Q: A tryptophan sits amid the helices of this site on Cmr5, a CRISPR type III-B/RAMP module-associated protein from Cyanophyceae.

The target sequence is: MPWQAYALDEKARKLVKDALNGDKNIREPSKQAFKEAYKMRATVAYGLERFWGEAKRHEDSPALAKYWKATWDVLVETLEKAEVKLPKHNNVAAMADELWKLPREDQQIALAVLTQLCDCMVWWTQRYKNDAK

The starting nanobody is: QVQLQESGGGLVQPGGSLRLSCAASGSIFSILMMGWYRQTPGNQRELVATINPGGFAMYADSLKGRFTISRENAENTVYLQMNSLKPEDTAIYYCKYLEQLEDGDAKEYWGQGTQVTVSS

The two are predicted to dock like this:
């Protein structure tokens, strides 16, 4: 099913646009947020646990932490429509354990969807960078 | 270090086809994206198409169905197949590679460009 191409493109566009516009309630270093999609795409290679944990690694930058979490939440939402359920935990060790226990097929599906989502986000990041000129 | 070389441009009649290629010399360690841009005089470069190392491609909406981006599996070479060419496709076409850096930034590599002219 090529379901991910259409849904993911629209969701990626919104994720990038929201990150570039910032949260009015959070002071934001806009230049780093603009490039964060590149880091997200690269981080997929290290697996689901590493990607999920990046929001926690951005404690000093709430806008970046929000961007990583929003991206993860889109992944969760998308996978629920495909009947793949990702675990929900706040504890890093517990989340890592639960992600490790996922059936291999579910892990592969989740990584494939996340890869496509991030590729779309890189596209929209490049698109918006080009238009801002 | 890394240099990009485009080829395959030229003069073609409306309705014709061209295939652009872009070869990288040197090593790019962590490729995020490879793509094609085009530029007409007096305008900014316009994103045409991208492809990632796994083969996922995206296109500008106005070009959907006429252009196809692809890559060689074992090489740092990316192609743009351009069909049903129109005079408004006349531009300098540039390839671009994005490399992931350790600090979360990306390094852009640009080719020198190859001219595509669509005219009778």
């Amino acid at each position: 099913m090529p379901w991910q191409a259409y849904a993911l493109d629209e969701k990626a566009r919104k994720l990038v646009k929201d990150a570039l516009n910032g949260d009015k309630n959070i002071r934001e270093p806009s230049k780093q947020a603009f490039k964060e999609a590149y880091k997200m795409r690269a981080t997929v290679a290290y697996g689901l646990e590493r990607f999920w944990g990046e929001a926690k690694r951005h404690e000093d930058s709430p806008a970046l932490a929000k961007y990583w979490k929003a991206t993860w939440d889109v992944l969760v939402e998308t996978l629920e429509k495909a009947e793949v359920k990702l675990p929900k935990h706040n504890n890093v060790a517990a989340m890592a354990d639960e992600l490790w226990k996922l059936p291999r097929e579910d892990q592969q599906i989740a990584l494939a969807v996340l890869t496509q989502l991030c590729d779309c986000m890189v596209w929209w990041t490049q698109r918006y960078k080009n238009d801002a000129k | 270090q890394v240099q990009l070389q485009e080829s395959g441009g030229g003069l073609v009649q409306p309705g014709g086809s061209l295939r652009l290629s872009c070869a990288a010399s040197g090593s790019i360690f962590s490729i995020l994206m490879m793509g094609w841009y085009r530029q007409t005089p007096g305008n900014q470069r316009e994103l045409v198409a991208t492809i990632n190392p796994g083969g996922f491609a995206m296109y500008a909406d106005s070009l959907k169905g006429r252009f196809t981006i692809s890559r060689e599996n074992a090489e740092n070479t990316v192609y743009l197949q351009m069909n049903s060419l129109k005079p408004e496709d006349t531009a300098i076409y540039y390839c671009k590679y994005l490399e992931q850096l350790e600090d979360g930034d990306a390094k852009e590599y640009w080719g020198q460009g190859t001219q595509v002219t669509v005219s009778s």

How do they meet?

A: All structures and outcomes here are computed rather than measured, so real binding may differ. Numbering is sequential along each chain, with no antibody scheme. Binder Leu47, Thr50 and Met58 lie against that tryptophan, target Trp123. Binder Asn52 hydrogen-bonds to target Asp119, while the CDR3 loop covers target Tyr38 and forms salt bridges with target Lys35 and Lys129. Each round edits the template, the best binder so far.

Q: Quick check on leucine 98 to arginine and glutamate 108 to alanine, in CDR3: gain, loss, or wash?

A: A predicted loss. Leu98 rests on target Tyr38 and Gln126, and Glu108 pairs with target Lys129. Alanine cannot keep that salt bridge, but the variant has no reliable pose, so its contacts are unknown.

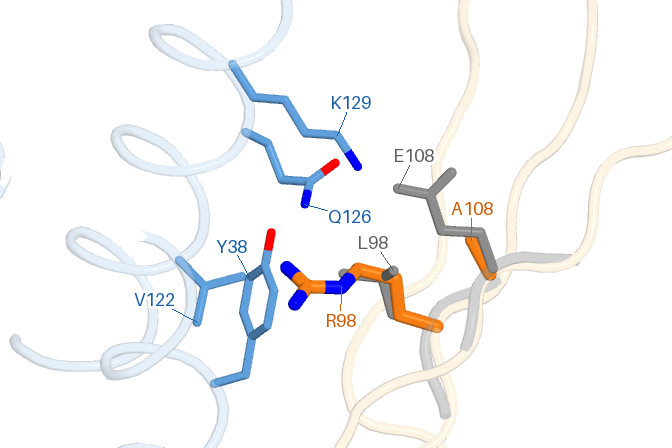
The edits to Arg98 and Ala108, overlaid on the template pose, with old side chains gray, new ones orange, and target Tyr38, Gln126 and Lys129 blue. The close-ups each come from a single predicted structure, whose polar contacts are dashed; only those that persist from model to model count as bonds in the text.

Q: Will the target be bound less tightly after threonine 50 to tyrosine, methionine 58 to alanine and alanine 106 to lysine?

A: Yes, less tightly, by prediction. The first two, in CDR2, contact target Trp123, and Ala106 in CDR3 meets target Tyr38. The size changes may spoil the fit against these rings, though the new placement is uncertain.

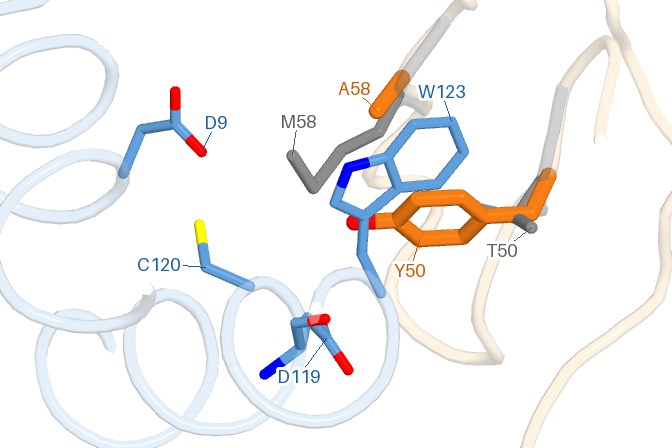
The edits to Tyr50 and Ala58, overlaid near target Cys120 and Trp123.

Q: Do methionine 33 to valine, methionine 58 to tryptophan and tyrosine 59 to isoleucine leave affinity intact?

A: No, predicted affinity drops. Met33 in CDR1 lies on target Val122 and Gln126, Met58 lies on target Cys120 and Trp123, and Tyr59 grazes that ring. Valine may fall short or tryptophan may crowd, but no dependable structure shows either.

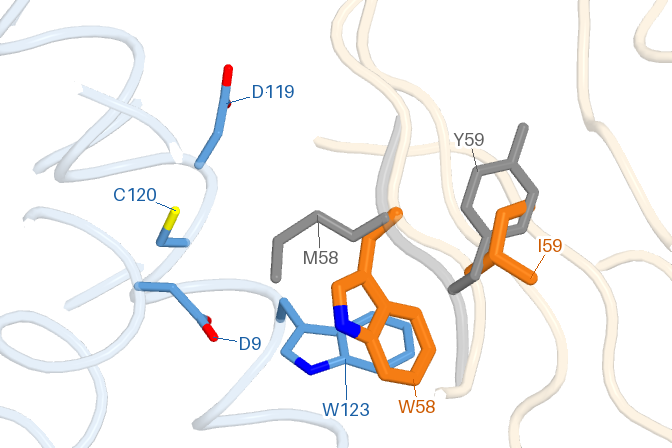
The edits to Trp58 and Ile59, overlaid near target Cys120 and Trp123.

Q: Asparagine 52 to serine, phenylalanine 56 to tryptophan and glutamine 100 to isoleucine: gain, loss, or wash?

A: A computed gain, making this the template. In CDR2, Ser52 keeps the hydrogen bond to target Asp119, while the larger ring at 56 moves from that aspartate to target Gln116. In CDR3, position 100 trades target Ala42 for Tyr38, a plausible partner for nonpolar isoleucine. No single edit can take the credit.

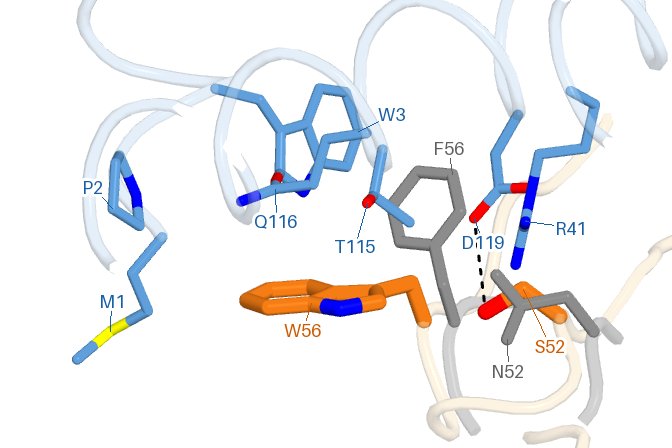
The edits to Ser52 and Trp56, with target Gln116 and Asp119.

Q: Is binding looser after leucine 98 to isoleucine, aspartate 103 to proline and aspartate 105 to lysine, all in CDR3?

A: Yes, it is modelled as far looser. In the template, Leu98 rests on target Tyr38 and Gln126, Asp103 skims target Lys35 and Lys39, and Asp105 forms a salt bridge with target Lys35. Lysine at 105 could turn that attraction into repulsion, but the variant's contacts are uncertain.

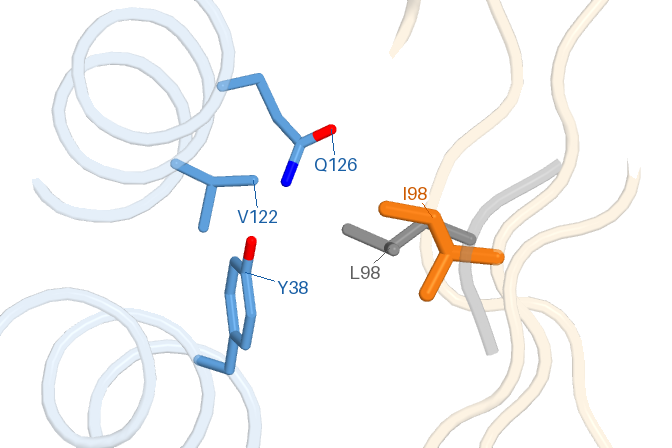
The edit to Ile98, overlaid near target Tyr38, Val122 and Gln126.

Q: Does affinity survive serine 52 to asparagine and methionine 58 to lysine?

A: No, predicted affinity falls sharply. Ser52 bonds to target Asp119, and Met58 spans target Asp119, Cys120 and Trp123. Burying lysine's charge there could be costly, although the variant cannot be placed with confidence.

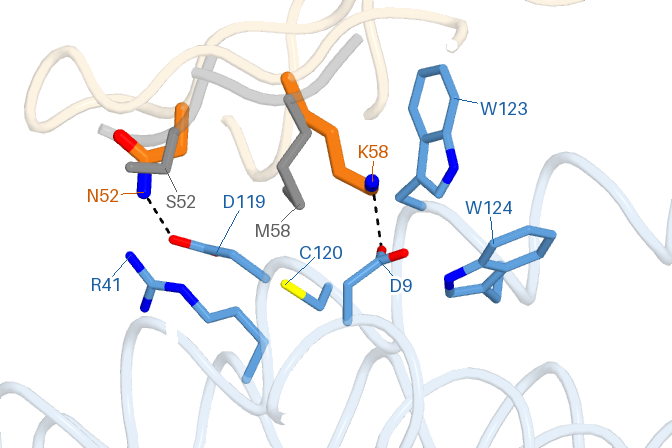
The edits to Asn52 and Lys58, with target Asp119, Cys120 and Trp123.

Q: Gain, loss, or wash for serine 52 to lysine and tryptophan 56 to phenylalanine?

A: A large modelled loss. The template's Ser52 bonds to target Asp119, and its Trp56 rests on target Gln116. Lysine complements aspartate in charge but may be too long here; the pose is too doubtful to tell.

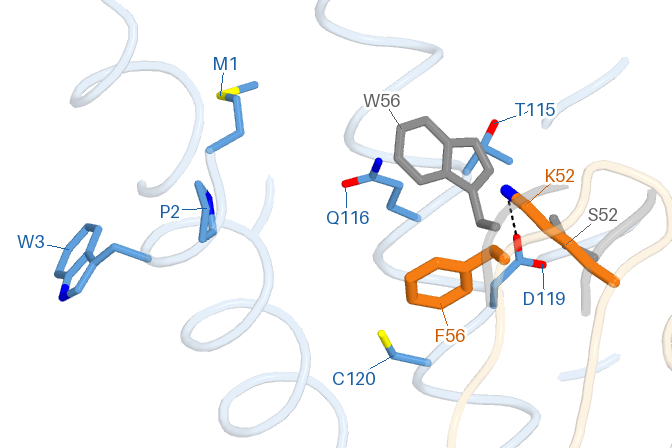
The edits to Lys52 and Phe56, with target Gln116 and Asp119.

Q: Will the target be held less tightly after serine 52 to glutamate, tyrosine 59 to serine and aspartate 103 to leucine?

A: Yes, less tightly in the prediction. Glu52 still touches target Asp119, but a probably repulsive pairing of negative charges replaces the hydrogen bond. Position 59 loses its faint contact with target Trp123, as does 103 with target Lys35 and Lys39.

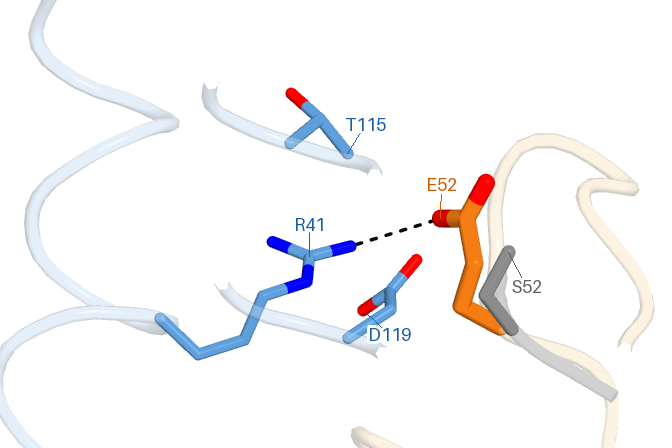
The edit to Glu52, with target Arg41 and Asp119.

Q: Do tryptophan 56 to glutamate and isoleucine 100 to asparagine leave affinity intact?

A: Yes, predicted affinity is about the same, so the template stays. Glu56 only skims target Gln116 and Asp119, while Asn100 swaps packing on target Tyr38 for a hydrogen bond to its backbone. That bond may offset the lost packing.

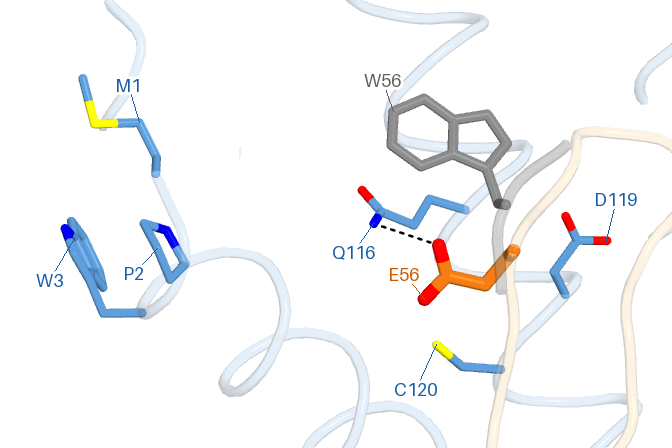
The edit to Glu56, with target Gln116 and Asp119.

Q: Quick check on serine 30 to glycine and glutamate 102 to asparagine: gain, loss, or wash?

A: A predicted gain, and both carry forward. Neither old residue has a steady target contact, nor does Gly30 in CDR1. However, Asn102 in CDR3 hydrogen-bonds to target Tyr46, and binder Ile31 now reaches target Arg41. Either contact could help.

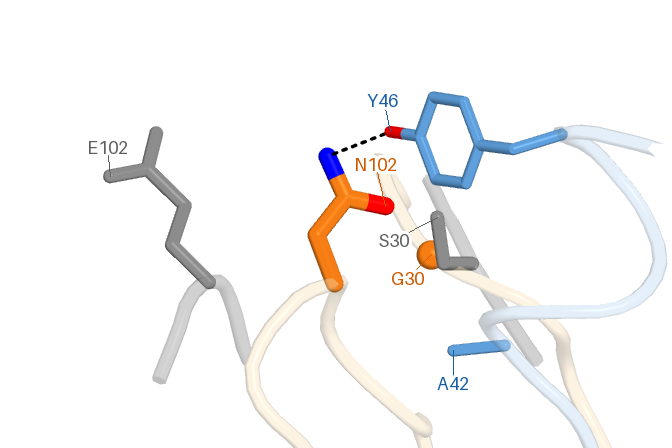
The edits to Gly30 and Asn102, with target Ala42 and Tyr46.

Q: Is binding weaker after serine 52 to asparagine, leucine 101 to glutamate and glycine 104 to histidine?

A: Yes, it is predicted to be far weaker. Asn52 keeps the bond to target Asp119, and position 101 still brushes target Ala42. His104 presses on target Lys39, which glycine only grazes, and neighbouring binder Asp105 loses its salt bridge to target Lys35, possibly the main cost.

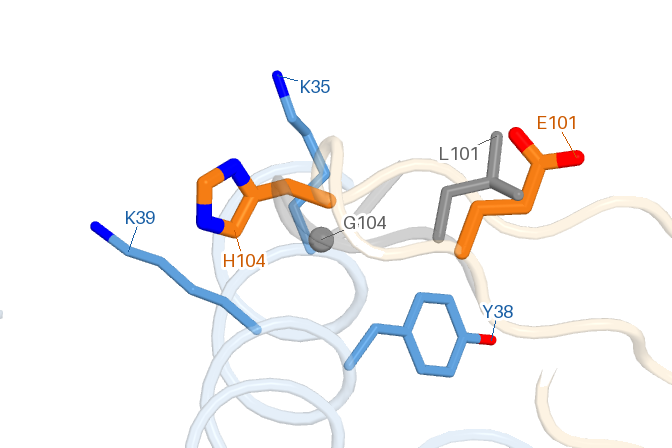
The edits to Glu101 and His104, with target Lys35 and Lys39.

Q: Does affinity hold after lysine 96 to aspartate and leucine 101 to isoleucine?

A: Yes, it is computed to be about equal, and the template stands. Position 96 gives up a faint touch on target Gln126, and 101 still skims target Ala42. Both CDR3 positions seem marginal to this interface.

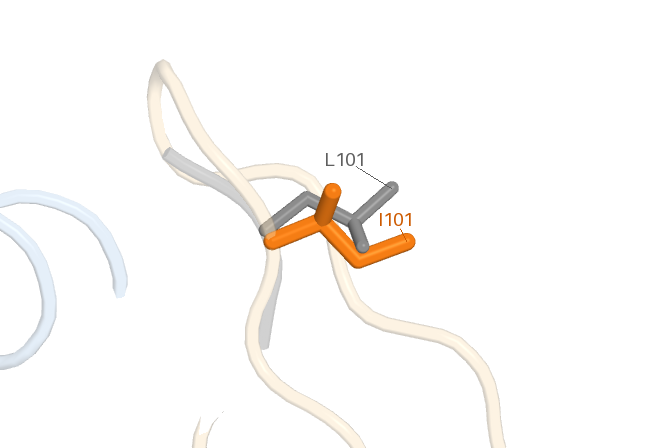
The edit to Ile101, with no target residue close enough to draw.

Q: Methionine 58 to phenylalanine and glycine 104 to lysine: gain, loss, or wash?

A: A steep predicted loss. A rigid ring may fit target Cys120 and Trp123 less well than flexible methionine, and Lys104 could be repelled by target Lys35 and Lys39, which Gly104 brushes. Without a trustworthy pose, both ideas are tentative.

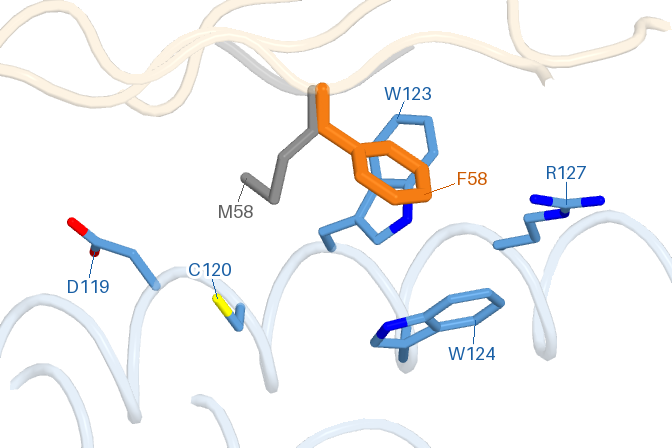
The edit to Phe58, overlaid near target Cys120 and Trp123.

Q: Will the hold loosen after threonine 50 to serine and tyrosine 59 to phenylalanine?

A: No, it is expected to tighten, and this becomes the template. Position 50 sheds a methyl group and still rests on target Trp123; position 59 sheds a hydroxyl and still grazes it. These contacts do not explain the gain.

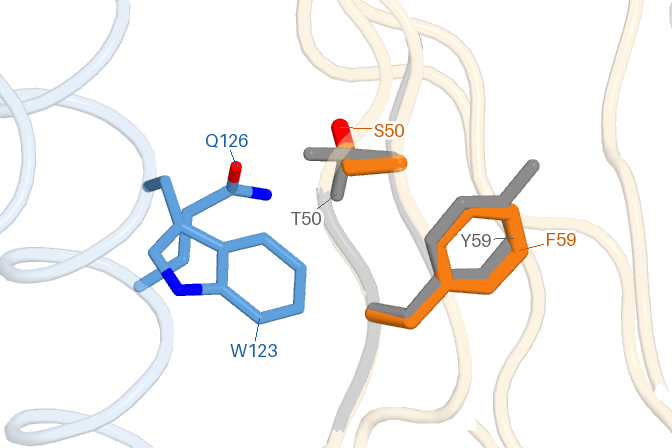
The edits to Ser50 and Phe59, with target Trp123 and Gln126.

Q: Is affinity unchanged by serine 50 to glycine, serine 52 to glutamine and phenylalanine 59 to methionine?

A: No, predicted affinity drops. Gly50 scarcely reaches target Trp123, Met59 loses touch, and Gln52 bonds to the backbone of target Asp119. Binder Met58 trades target Cys120 for Trp124, while binder Ile31 and Tyr37 leave target Ala42 and Asn130, respectively, suggesting a wider shift.

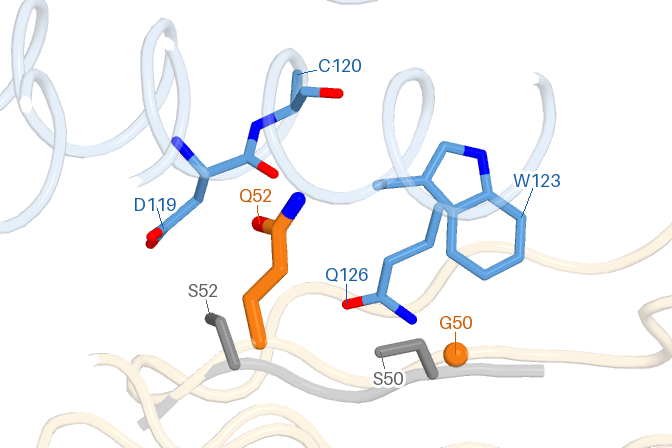
The edits to Gly50 and Gln52, with target Asp119 and Trp123.

Q: Gain, loss, or wash for isoleucine 31 to valine, glycine 54 to glutamate and phenylalanine 59 to tyrosine?

A: A computed gain, and all three enter the template. Where glycine has no steady contact, Glu54 in CDR2 meets target Thr115 and forms a salt bridge with target Arg41, perhaps outweighing its closeness to negative target Asp119. Val31 keeps target Arg41 but loses Ala42, Tyr59 still grazes target Trp123, and Asn102 adds packing on target Tyr46.

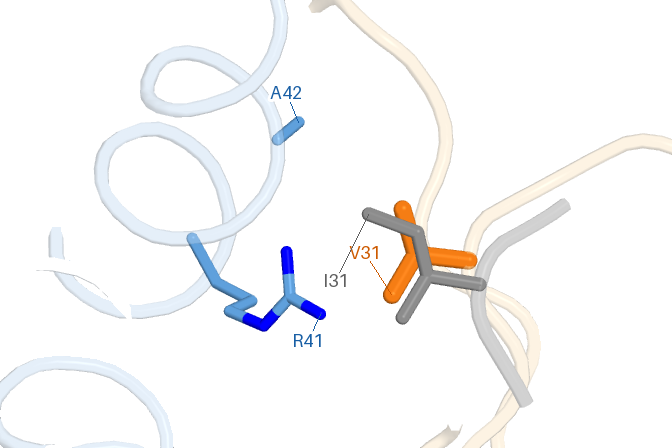
The edit to Val31, with target Arg41 and Ala42.

Q: Is the target bound less tightly after glutamate 54 to arginine and tryptophan 56 to phenylalanine?

A: Yes, less tightly, as modelled. Reversing the charge removes the bridge to target Arg41, leaving Arg54 without a steady partner. Phe56 keeps target Gln116 but exchanges target Trp3 for Asp119 and Cys120. Either edit could be responsible.

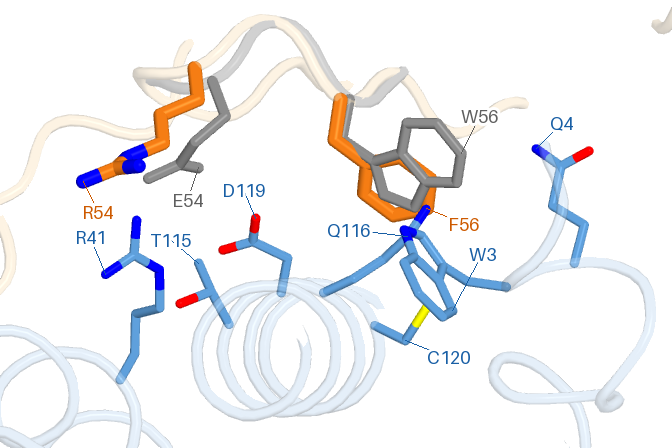
The edits to Arg54 and Phe56, with target Trp3, Arg41 and Gln116.

Q: Do tryptophan 56 to phenylalanine, leucine 98 to isoleucine and glycine 104 to methionine preserve affinity?

A: No, predicted affinity drops steeply. Phe56 trades target Trp3 for Cys120, Ile98 trades target Tyr38 for Trp123, and position 104 still makes only glancing contacts. Binder Val31 loses target Arg41, and framework Tyr37 and Gln44 lose target Asn130 and Lys133. New contacts from Tyr37 to target Trp123 and from Glu108 to target Gln126 apparently cannot compensate.

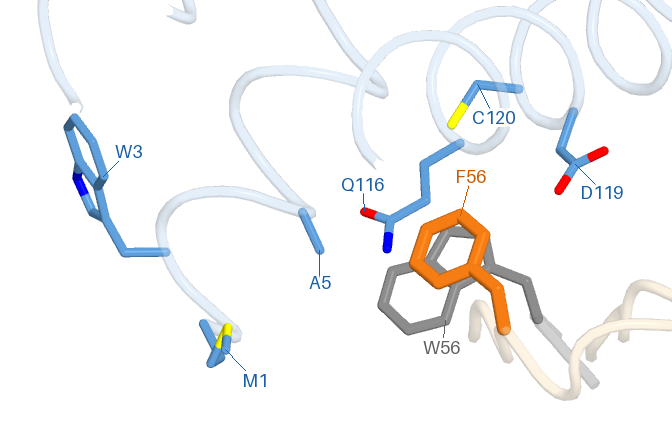
The edit to Phe56, with target Trp3, Gln116 and Cys120.

Q: Which design comes out best?

A: The template that gains Val31 and Glu54, predicted to bind far better than the start. It also carries Gly30, Ser50, Ser52, Trp56, Ile100 and Asn102.

Its sequence is: QVQLQESGGGLVQPGGSLRLSCAASGSIFGVLMMGWYRQTPGNQRELVASISPEGWAMYADSLKGRFTISRENAENTVYLQMNSLKPEDTAIYYCKYLEILNDGDAKEYWGQGTQVTVSS

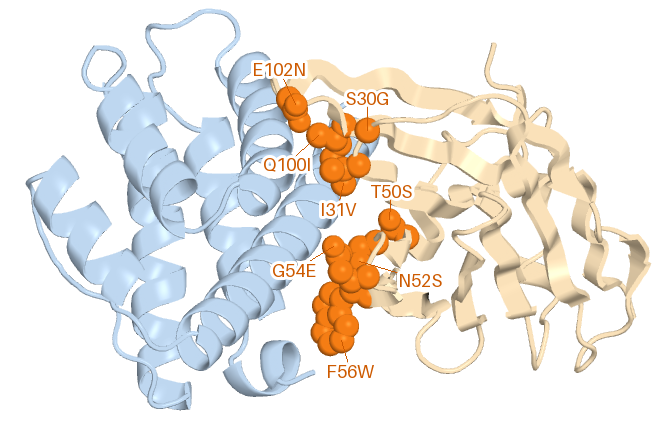
The final complex, target pale blue and binder pale orange, with side chains that differ from the start as orange spheres.

Q: What does this target want from a binder?

A: The predictions favor nonpolar packing on its aromatic residues: binder Leu47 and Met58 on target Trp123, and binder Leu98, Ile100 and Ala106 on target Tyr38. They favor small serines at 50 and 52, against target Trp123 and Asp119, and a hydrogen-bonding Asn102 for target Tyr46. Acidic binder Glu54, Asp105 and Glu108 pair with target Arg41, Lys35 and Lys129. Binder Trp56 covers target Trp3 and Gln116, though polar residues at 56 and 100 together are tolerated in one round.

They disfavor designs that replace Met58 or Leu98, enlarge Ser52 or Gly104, or put positive charge at 54 or 105. Every round combines edits, so these preferences remain inferences.